Mutating a minibinder against a Planctomycetia carrier domain

A serine in an Asp-Ser-Leu motif, where carrier domains typically bear their phosphopantetheine arm, marked the binding site on this carrier domain-containing protein from Planctomycetia. The binder was a helical miniprotein of 94 residues. All structures and changes in binding were computed, and none was checked by measurement.

Target sequence: MNVLIEILNEILDDAGRETVSVLSPNLRLKEDLGMDSLEMAVLTVKLEAMTGVDVFANGVVRTIGEIQEQLSA

Starting binder sequence: PSPRERRRARLQKLKRAAEDIVEAWVASGYAGPLEDVYLQILERAGLDAADVDPRDADRFLNDLSARIARGEVSTELIIIQLIAFIIKKVNLLQ

Folding the sequences together gives this model.
């Protein structure tokens, strides 16, 4: 089960945006998904709660692929 | 307003406070300690600093301050990290 797509879609839906059915690794959080600082903060809080990993701990993560790498490490 | 609308309003207030205060702090040349930035964000967002364990806040702020001093964090990341810490420690998603 892809925890990332579920969390991301919850955030997108709450913001009134179309959800995604496929997470391309090249998808950019800001430029492609339109996420702002609040949505990125909510994402990291929800991901840490579910996985124990803070994906922004070492810097700004710009793409889905970068998040996926943090979660699989 | 509904509970969902109240939560959204609180989060938006926090976002605006964090963005405005951090951007002003960076524009000032980082005038003053990050602890004051953090406390100002809480106050403007209508949140109580007493709801956060002071040991957690000290550890977070000291670590983030050190990363800022080393040039390791952008303004955007500072804002994201402050919002995320506050959401987590004040339990704003509940």
């Amino acid at each position: 089960m892809n925890v990332l797509i579920e969390i991301l879609n919850e955030i997108l839906d709450d913001a009134g945006r179309e959800t995604v059915s496929v997470l391309s690794p090249n998808l950019r959080l800001k430029e492609d998904l339109g996420m702002d600082s609040l949505e990125m903060a909510v994402l990291t809080v929800k991901l840490e709660a579910m996985t124990g990993v803070d994906v922004f701990a070492n810097g700004v993560v710009r793409t889905i692929g970068e998040i996926q790498e943090q979660l699989s490490a | 307003p509904s509970p969902r609308e109240r939560r959204r309003a609180r989060l938006q207030k926090l976002k605006r406070a964090a963005e405005d205060i951090v951007e002003a702090w960076v524009a000032s040349g980082y005038a003053g300690p990050l602890e004051d930035v953090y406390l100002q964000i809480l106050e403007r967002a209508g949140l109580d600093a007493a709801d956060v364990d002071p040991r957690d806040a000290d550890r977070f702020l000291n670590d983030l301050s050190a990363r800022i001093a080393r040039g390791e964090v952008s303004t955007e990341l500072i804002i994201i990290q402050l919002i995320a810490f506050i959401i987590k420690k004040v339990n704003l998603l509940q």

In the starting model, binder helix 4 lay along the target helix that begins near S37, with binder I80 against target S37, M40, A41 and F56. From helix 1, binder L11 and K15 reached target L38. Each candidate was made from the template, meaning the best design so far, and compared with it.

1. E76K and I87K, both in helix 4, were predicted to impair binding severely. Binder E76 had formed a salt bridge with target K30, and I87 had rested on target V45. The candidate had no reliable pose, so its contacts could not be read. One lysine may have repelled K30, and the other may have put a charge on a nonpolar surface, but their effects could not be separated. The starting design remained the template.

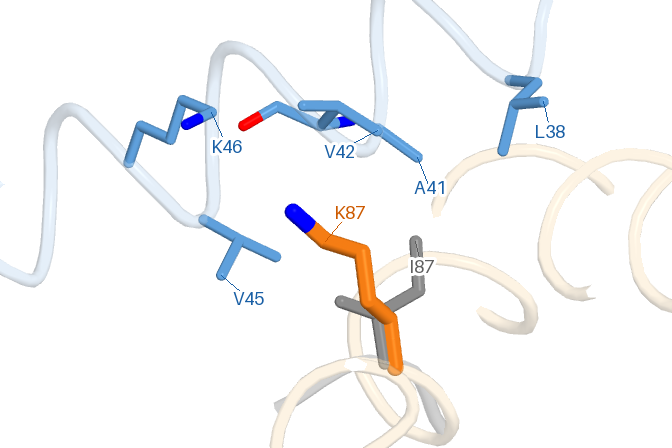
I87K is shown near target L38, A41, V42, V45 and K46, overlaid on the earlier design's pose, with the old side chain gray, the new one orange and target residues blue. Throughout, dashed lines are the polar contacts of just the one model drawn; some don't hold up in repeat predictions, and the text doesn't count them.

2. With K15F in helix 1 and I83N in helix 4, predicted affinity was much lower. F15 gave up the lysine's salt bridge to target D36 and lay against D36, S37 and L38. N83 only grazed target S37, L38 and A41, which the isoleucine had covered. Either the lost charge pair or a polar amide in place of hydrophobic packing could have been responsible. Neither mutation was kept.

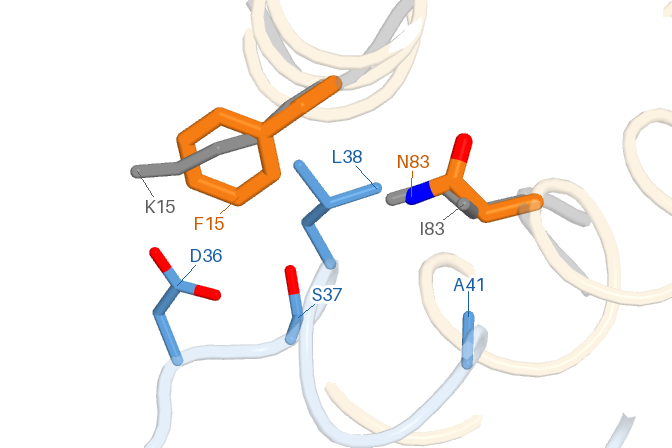
K15F and I83N are shown with target D36, S37, L38 and A41.

3. I79N and I83L, both in helix 4, left predicted affinity about the same. Position 79 had little contact with target S37 as either residue. L83 still met target S37 and L38, though no longer A41, suggesting that a hydrophobic side chain of similar size could stand in for isoleucine. The template was unchanged.

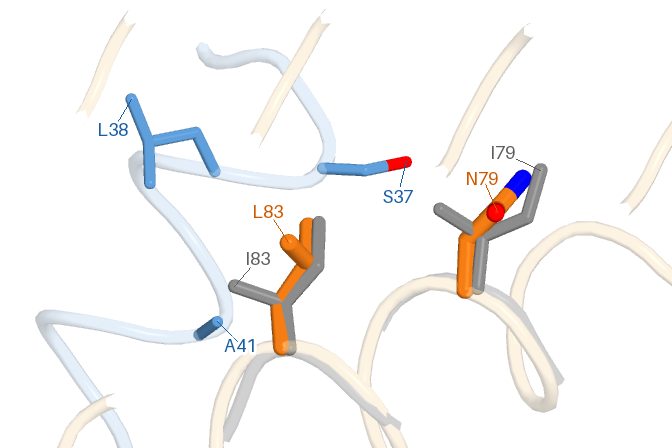
I83L and I79N are shown with target S37, L38 and A41.

4. I87V in helix 4 was computed to be neutral. Valine, one carbon shorter but still branched and nonpolar, kept the contact with target V45. The extra reach of isoleucine seemed unnecessary, but with nothing gained, I87 stayed.

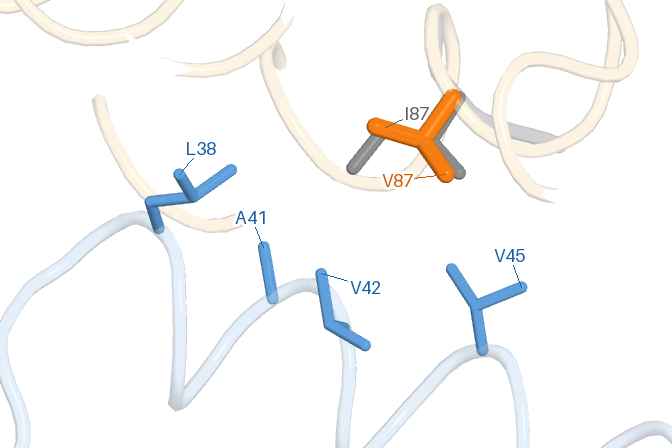
I87V is shown with target L38, A41, V42 and V45.

5. Combining K15Q in helix 1 with A84K in helix 4 made little difference to predicted binding. Q15 replaced the salt bridge to target D36 with a hydrogen bond and stayed against L38. Binder A84 had sat on target A41, whereas K84 stretched across T44 and V45 to form salt bridges with E48 and D54. Binder E19 also gained a hydrogen bond to target S37. Exposed polar contacts compete with water, which may explain the lack of net benefit. The pair was not adopted.

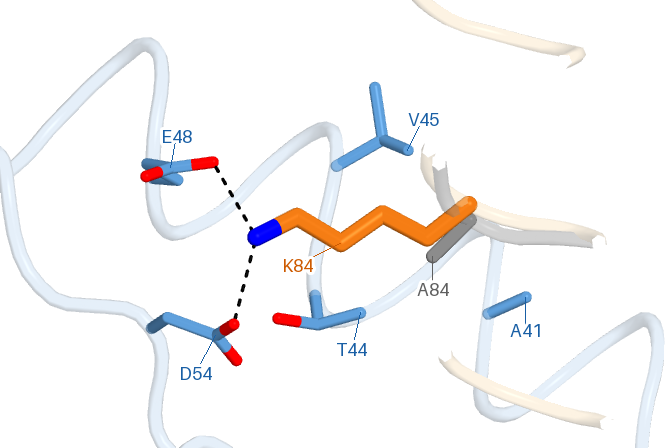
A84K is shown with target A41, T44, V45, E48 and D54.

6. L77D in helix 4 was predicted to improve binding. The leucine had lain against G59 and V60 in a target loop. The aspartate kept the V60 contact and formed a salt bridge with target R62, while binder Q81 also settled against V60. The likely reason for the gain was that a short acid could pair with the arginine while staying close to the loop. This candidate became the template.

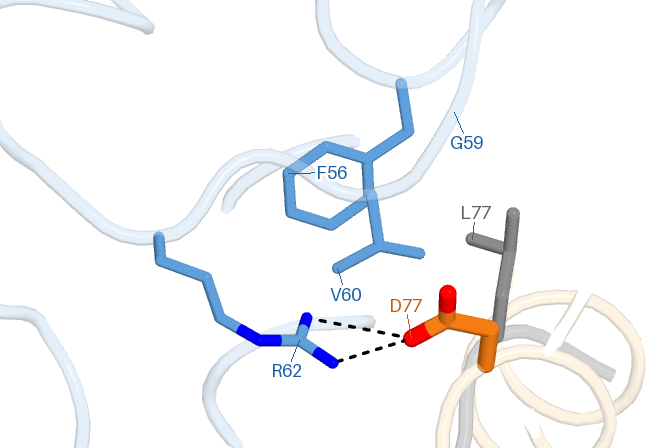
L77D is shown with target F56, G59, V60 and R62.

7. R55V in helix 3, together with A84K in helix 4, had no clear effect on predicted affinity. Position 55 made no lasting target contact before or after. K84 retained the alanine's contact with target A41, reached T44 and D54, and formed a salt bridge with D54. Elsewhere, binder R8 lost its hydrogen bond to the backbone of target D14, and binder K88 left target V45. Lysine again appeared to fit at 84 without a net advantage, and the template stood.

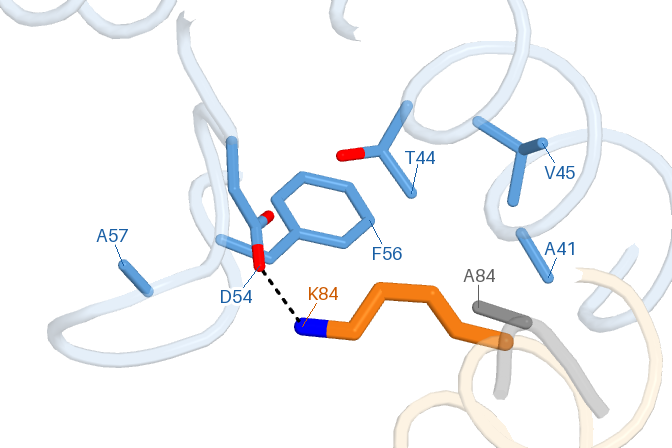
A84K is shown with target A41, T44, V45, D54, F56 and A57.

8. The helix 4 pair D77M and I83W was computed to be strongly unfavorable. M77 lay along target F56, G59 and V60 but could not keep the salt bridge to R62. W83 met target S37, L38 and A41, as isoleucine had. However, binder L11 lost its packing against target L38, K15 against D36, and I80 against V60. The bulky indole may have wedged the surfaces apart, though its effect could not be separated from the loss of the acid. Both mutations were dropped.

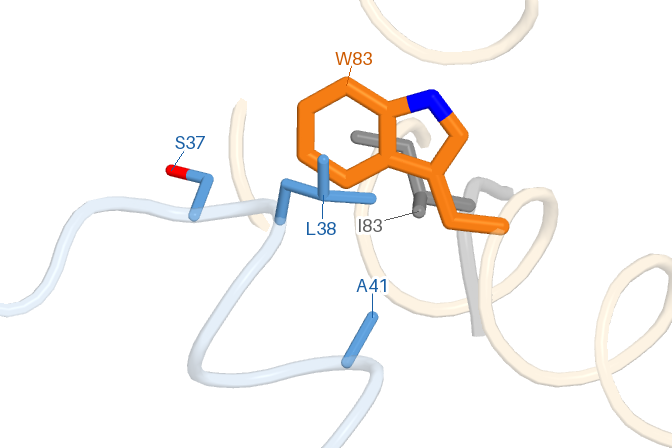
I83W is shown with target S37, L38 and A41.

9. Predicted affinity held steady with R8Q in helix 1. The arginine had donated a hydrogen bond to the backbone of target D14, and the shorter glutamine found no stable partner. That peripheral bond apparently contributed little. The template kept R8.

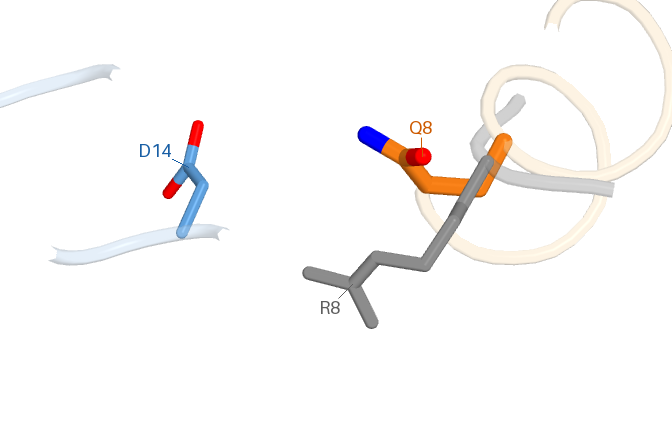
R8Q is shown with target D14.

10. E76D and K88R, both in helix 4, were predicted to leave binding much as it was. Binder E76 had lain against target K30 and formed salt bridges with K30 and R62, while the shorter D76 kept only the K30 bridge. R88 preserved the lysine's bridge to target E48 and added one to D54, but left V45. The bond from binder R8 to target D14 also disappeared. Both mutations conserved charge, which probably explained why they were tolerated. Neither was carried forward.

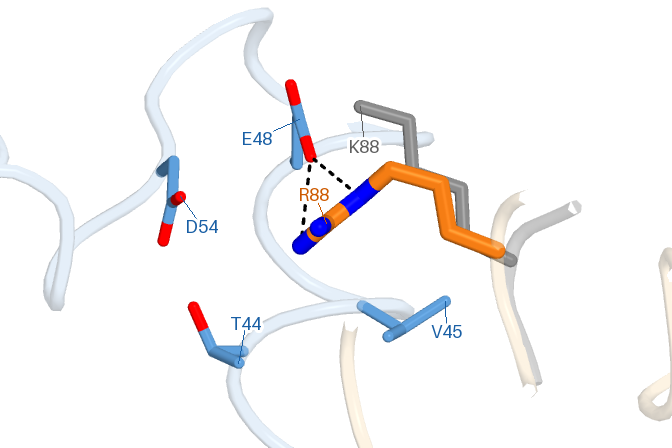
K88R is shown with target T44, V45, E48 and D54.

11. Predicted affinity was lower for R8L in helix 1 combined with D77L in helix 4. L8 only brushed target D14, whose backbone now accepted a hydrogen bond from binder R4 instead. L77 touched target F56, G59 and V60 without the bridge to R62, and binder I80 and Q81 both lost contact with V60. Since R8Q had been neutral and L77D favorable, the return to leucine at 77 was the likelier cause. The template was retained.

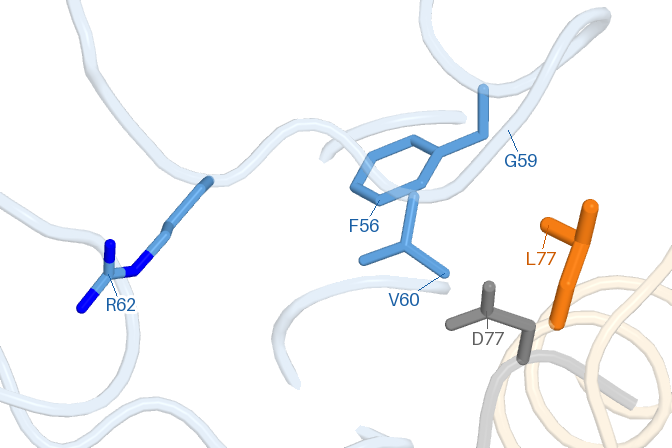
D77L is shown with target F56, G59, V60 and R62.

12. R4E in helix 1 and I87T in helix 4 were computed to be roughly neutral together. E4 replaced a salt bridge to target D14 with a like charge nearby, and binder R8 lost its bond to the D14 backbone. T87, similar in shape to valine, still rested on target V45. Tolerance of a charge reversal suggested that the D14 edge mattered little. The template did not change.

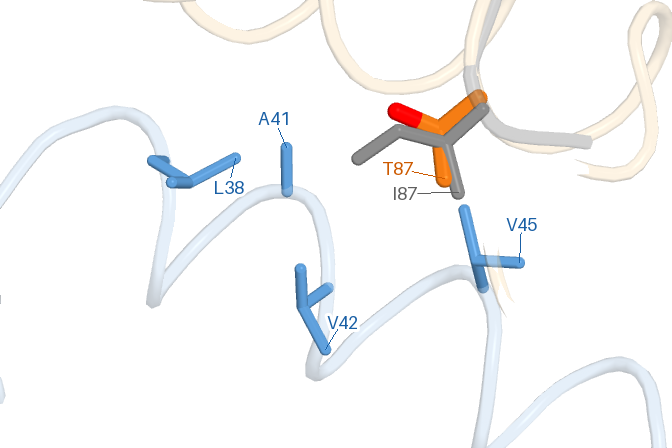
I87T is shown with target L38, A41, V42 and V45.

13. R67M in helix 3 did not appreciably shift predicted binding. In this template the arginine only skimmed target F56, A57 and G59, and methionine made no persistent contact. There was probably little to lose, and R67 was left in place.

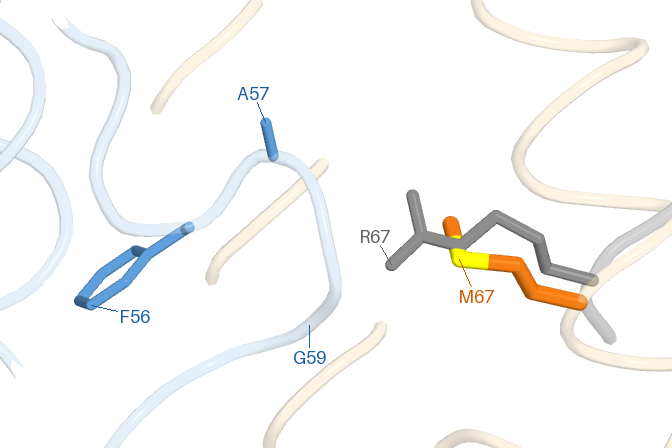
R67M is shown with target F56, A57 and G59.

14. R4N in helix 1, paired with L93F in the C-terminal loop, was predicted to impair binding. N4 lost the salt bridge to target D14, while F93 touched the same target residues as leucine, V42, V45 and K46. Because the candidate carrying R4E had been neutral, suspicion fell on the rigid aromatic ring, although the contacts themselves showed no defect there. The pair was discarded.

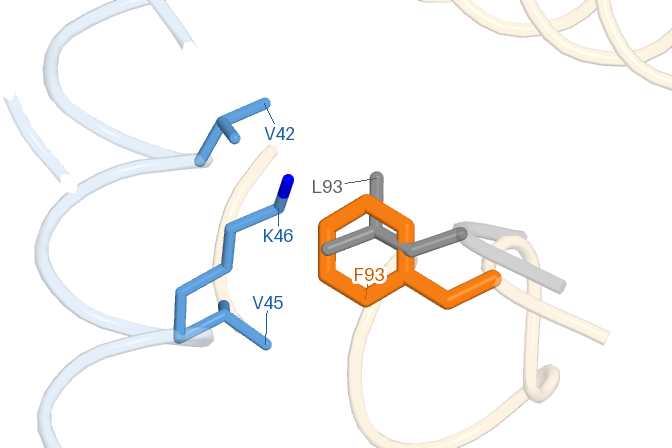
L93F is shown with target V42, V45 and K46.

15. With K15F in helix 1 and Q81L in helix 4, predicted affinity was higher. F15 again traded the salt bridge to target D36 for a ring lying over D36, S37 and L38. L81 lost the glutamine's hydrogen bond to the backbone of target F56 but stayed against V60. Binder E76 gained a hydrogen bond to target S37, and binder I83 drew away from S37 and L38. Burying more nonpolar surface may have outweighed the lost polar bonds, though neither mutation could be credited alone. The result also pointed to I83N as the likelier liability in candidate 2. This candidate became the template.

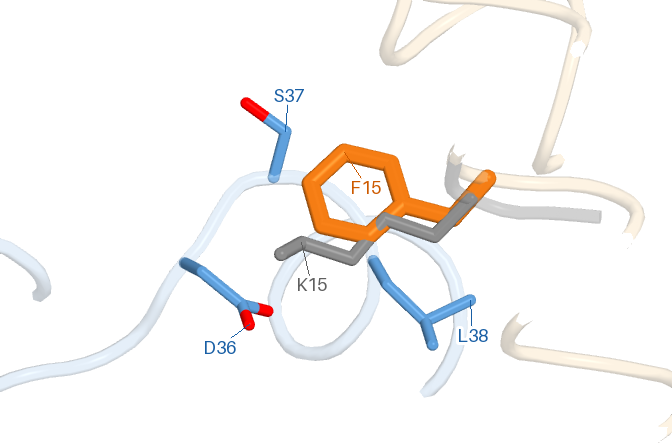
K15F is shown with target D36, S37 and L38.

16. R8V in helix 1 produced no real change in predicted affinity. In the new template, R8 formed a salt bridge with target D14, and valine had no steady contact. As with R8Q, the interaction seemed dispensable. The mutation was not taken up.

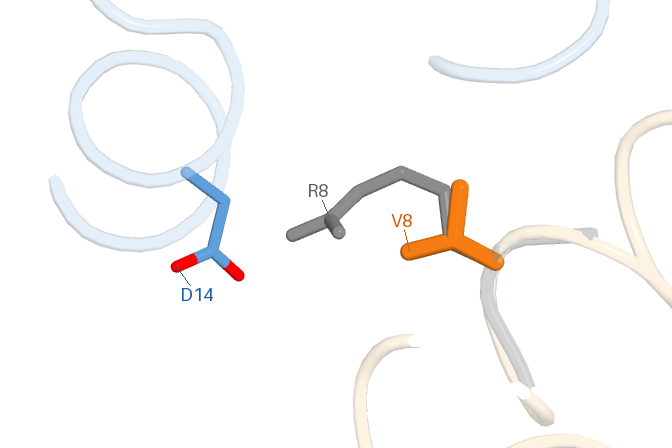
R8V is shown with target D14.

17. S74R, in the loop before helix 4, was computed to be neither favorable nor unfavorable. The serine had scarcely reached target R62, and the arginine brought a like charge close to it. Flexibility and exposure to water may have softened the repulsion. The template kept S74.

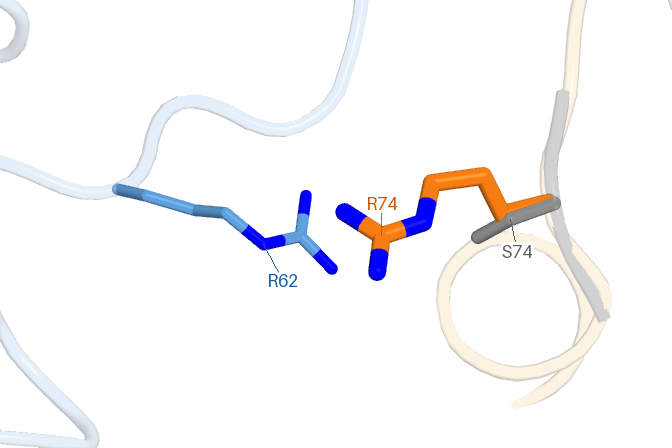
S74R is shown with target R62.

18. Predicted binding was essentially unchanged by Q12E in helix 1. Both side chains made only glancing contact with target L38, so the added charge probably remained in solvent. The template stayed as it was.

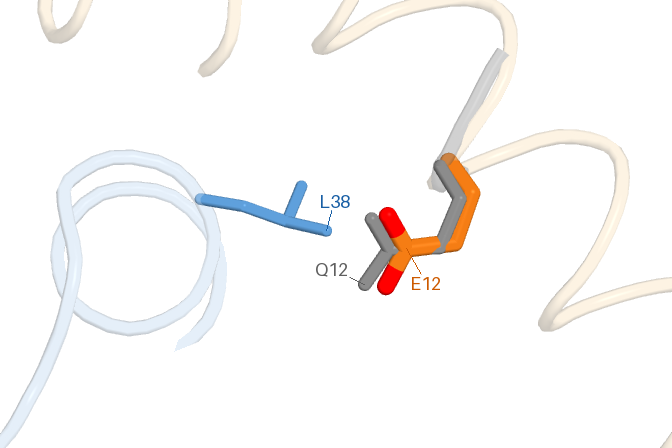
Q12E is shown with target L38.

The best design overall was candidate 15, which carried K15F, L77D and Q81L. Its predicted affinity was much higher than that of the starting design, and its interface was modelled with confidence.

Final binder sequence: PSPRERRRARLQKLFRAAEDIVEAWVASGYAGPLEDVYLQILERAGLDAADVDPRDADRFLNDLSARIARGEVSTEDIIILLIAFIIKKVNLLQ

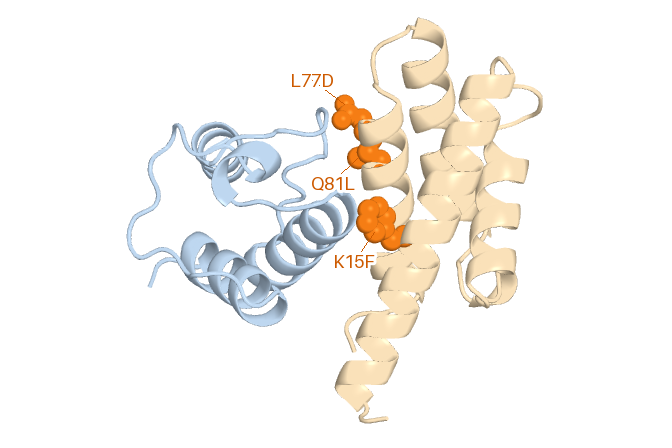
The final complex is shown with the target in pale blue, the binder in pale orange and the side chains that differ from the start as orange spheres.

For this target, the predictions favored a nonpolar face on helix 4 with matched charges at its ends. Binder I80, never mutated, sat centrally against target S37, M40, A41, F56 and V60. Position 83, by target A41, suited a medium aliphatic residue such as isoleucine or leucine, and alanine sufficed at 84. Position 87 accepted isoleucine, valine or threonine against target V45, and leucine at 93 covered target V42, V45 and K46. Phenylalanine at 15, over target D36 to L38, and leucine at 81, against target V60, were favored as a pair.

The clearest single preference was aspartate at binder 77, facing target R62. The models also supported an acid at 76 for target K30 and a base at 88 for target E48. Changes at binder 8, 12, 67 and 74 made little predicted difference, and added salt bridges from 84 or 88 brought no net gain. The predictions argued against a hydrophobic residue at 77 and, on evidence from paired mutations only, against asparagine or tryptophan at 83, phenylalanine at 93, and lysines at 76 and 87 together.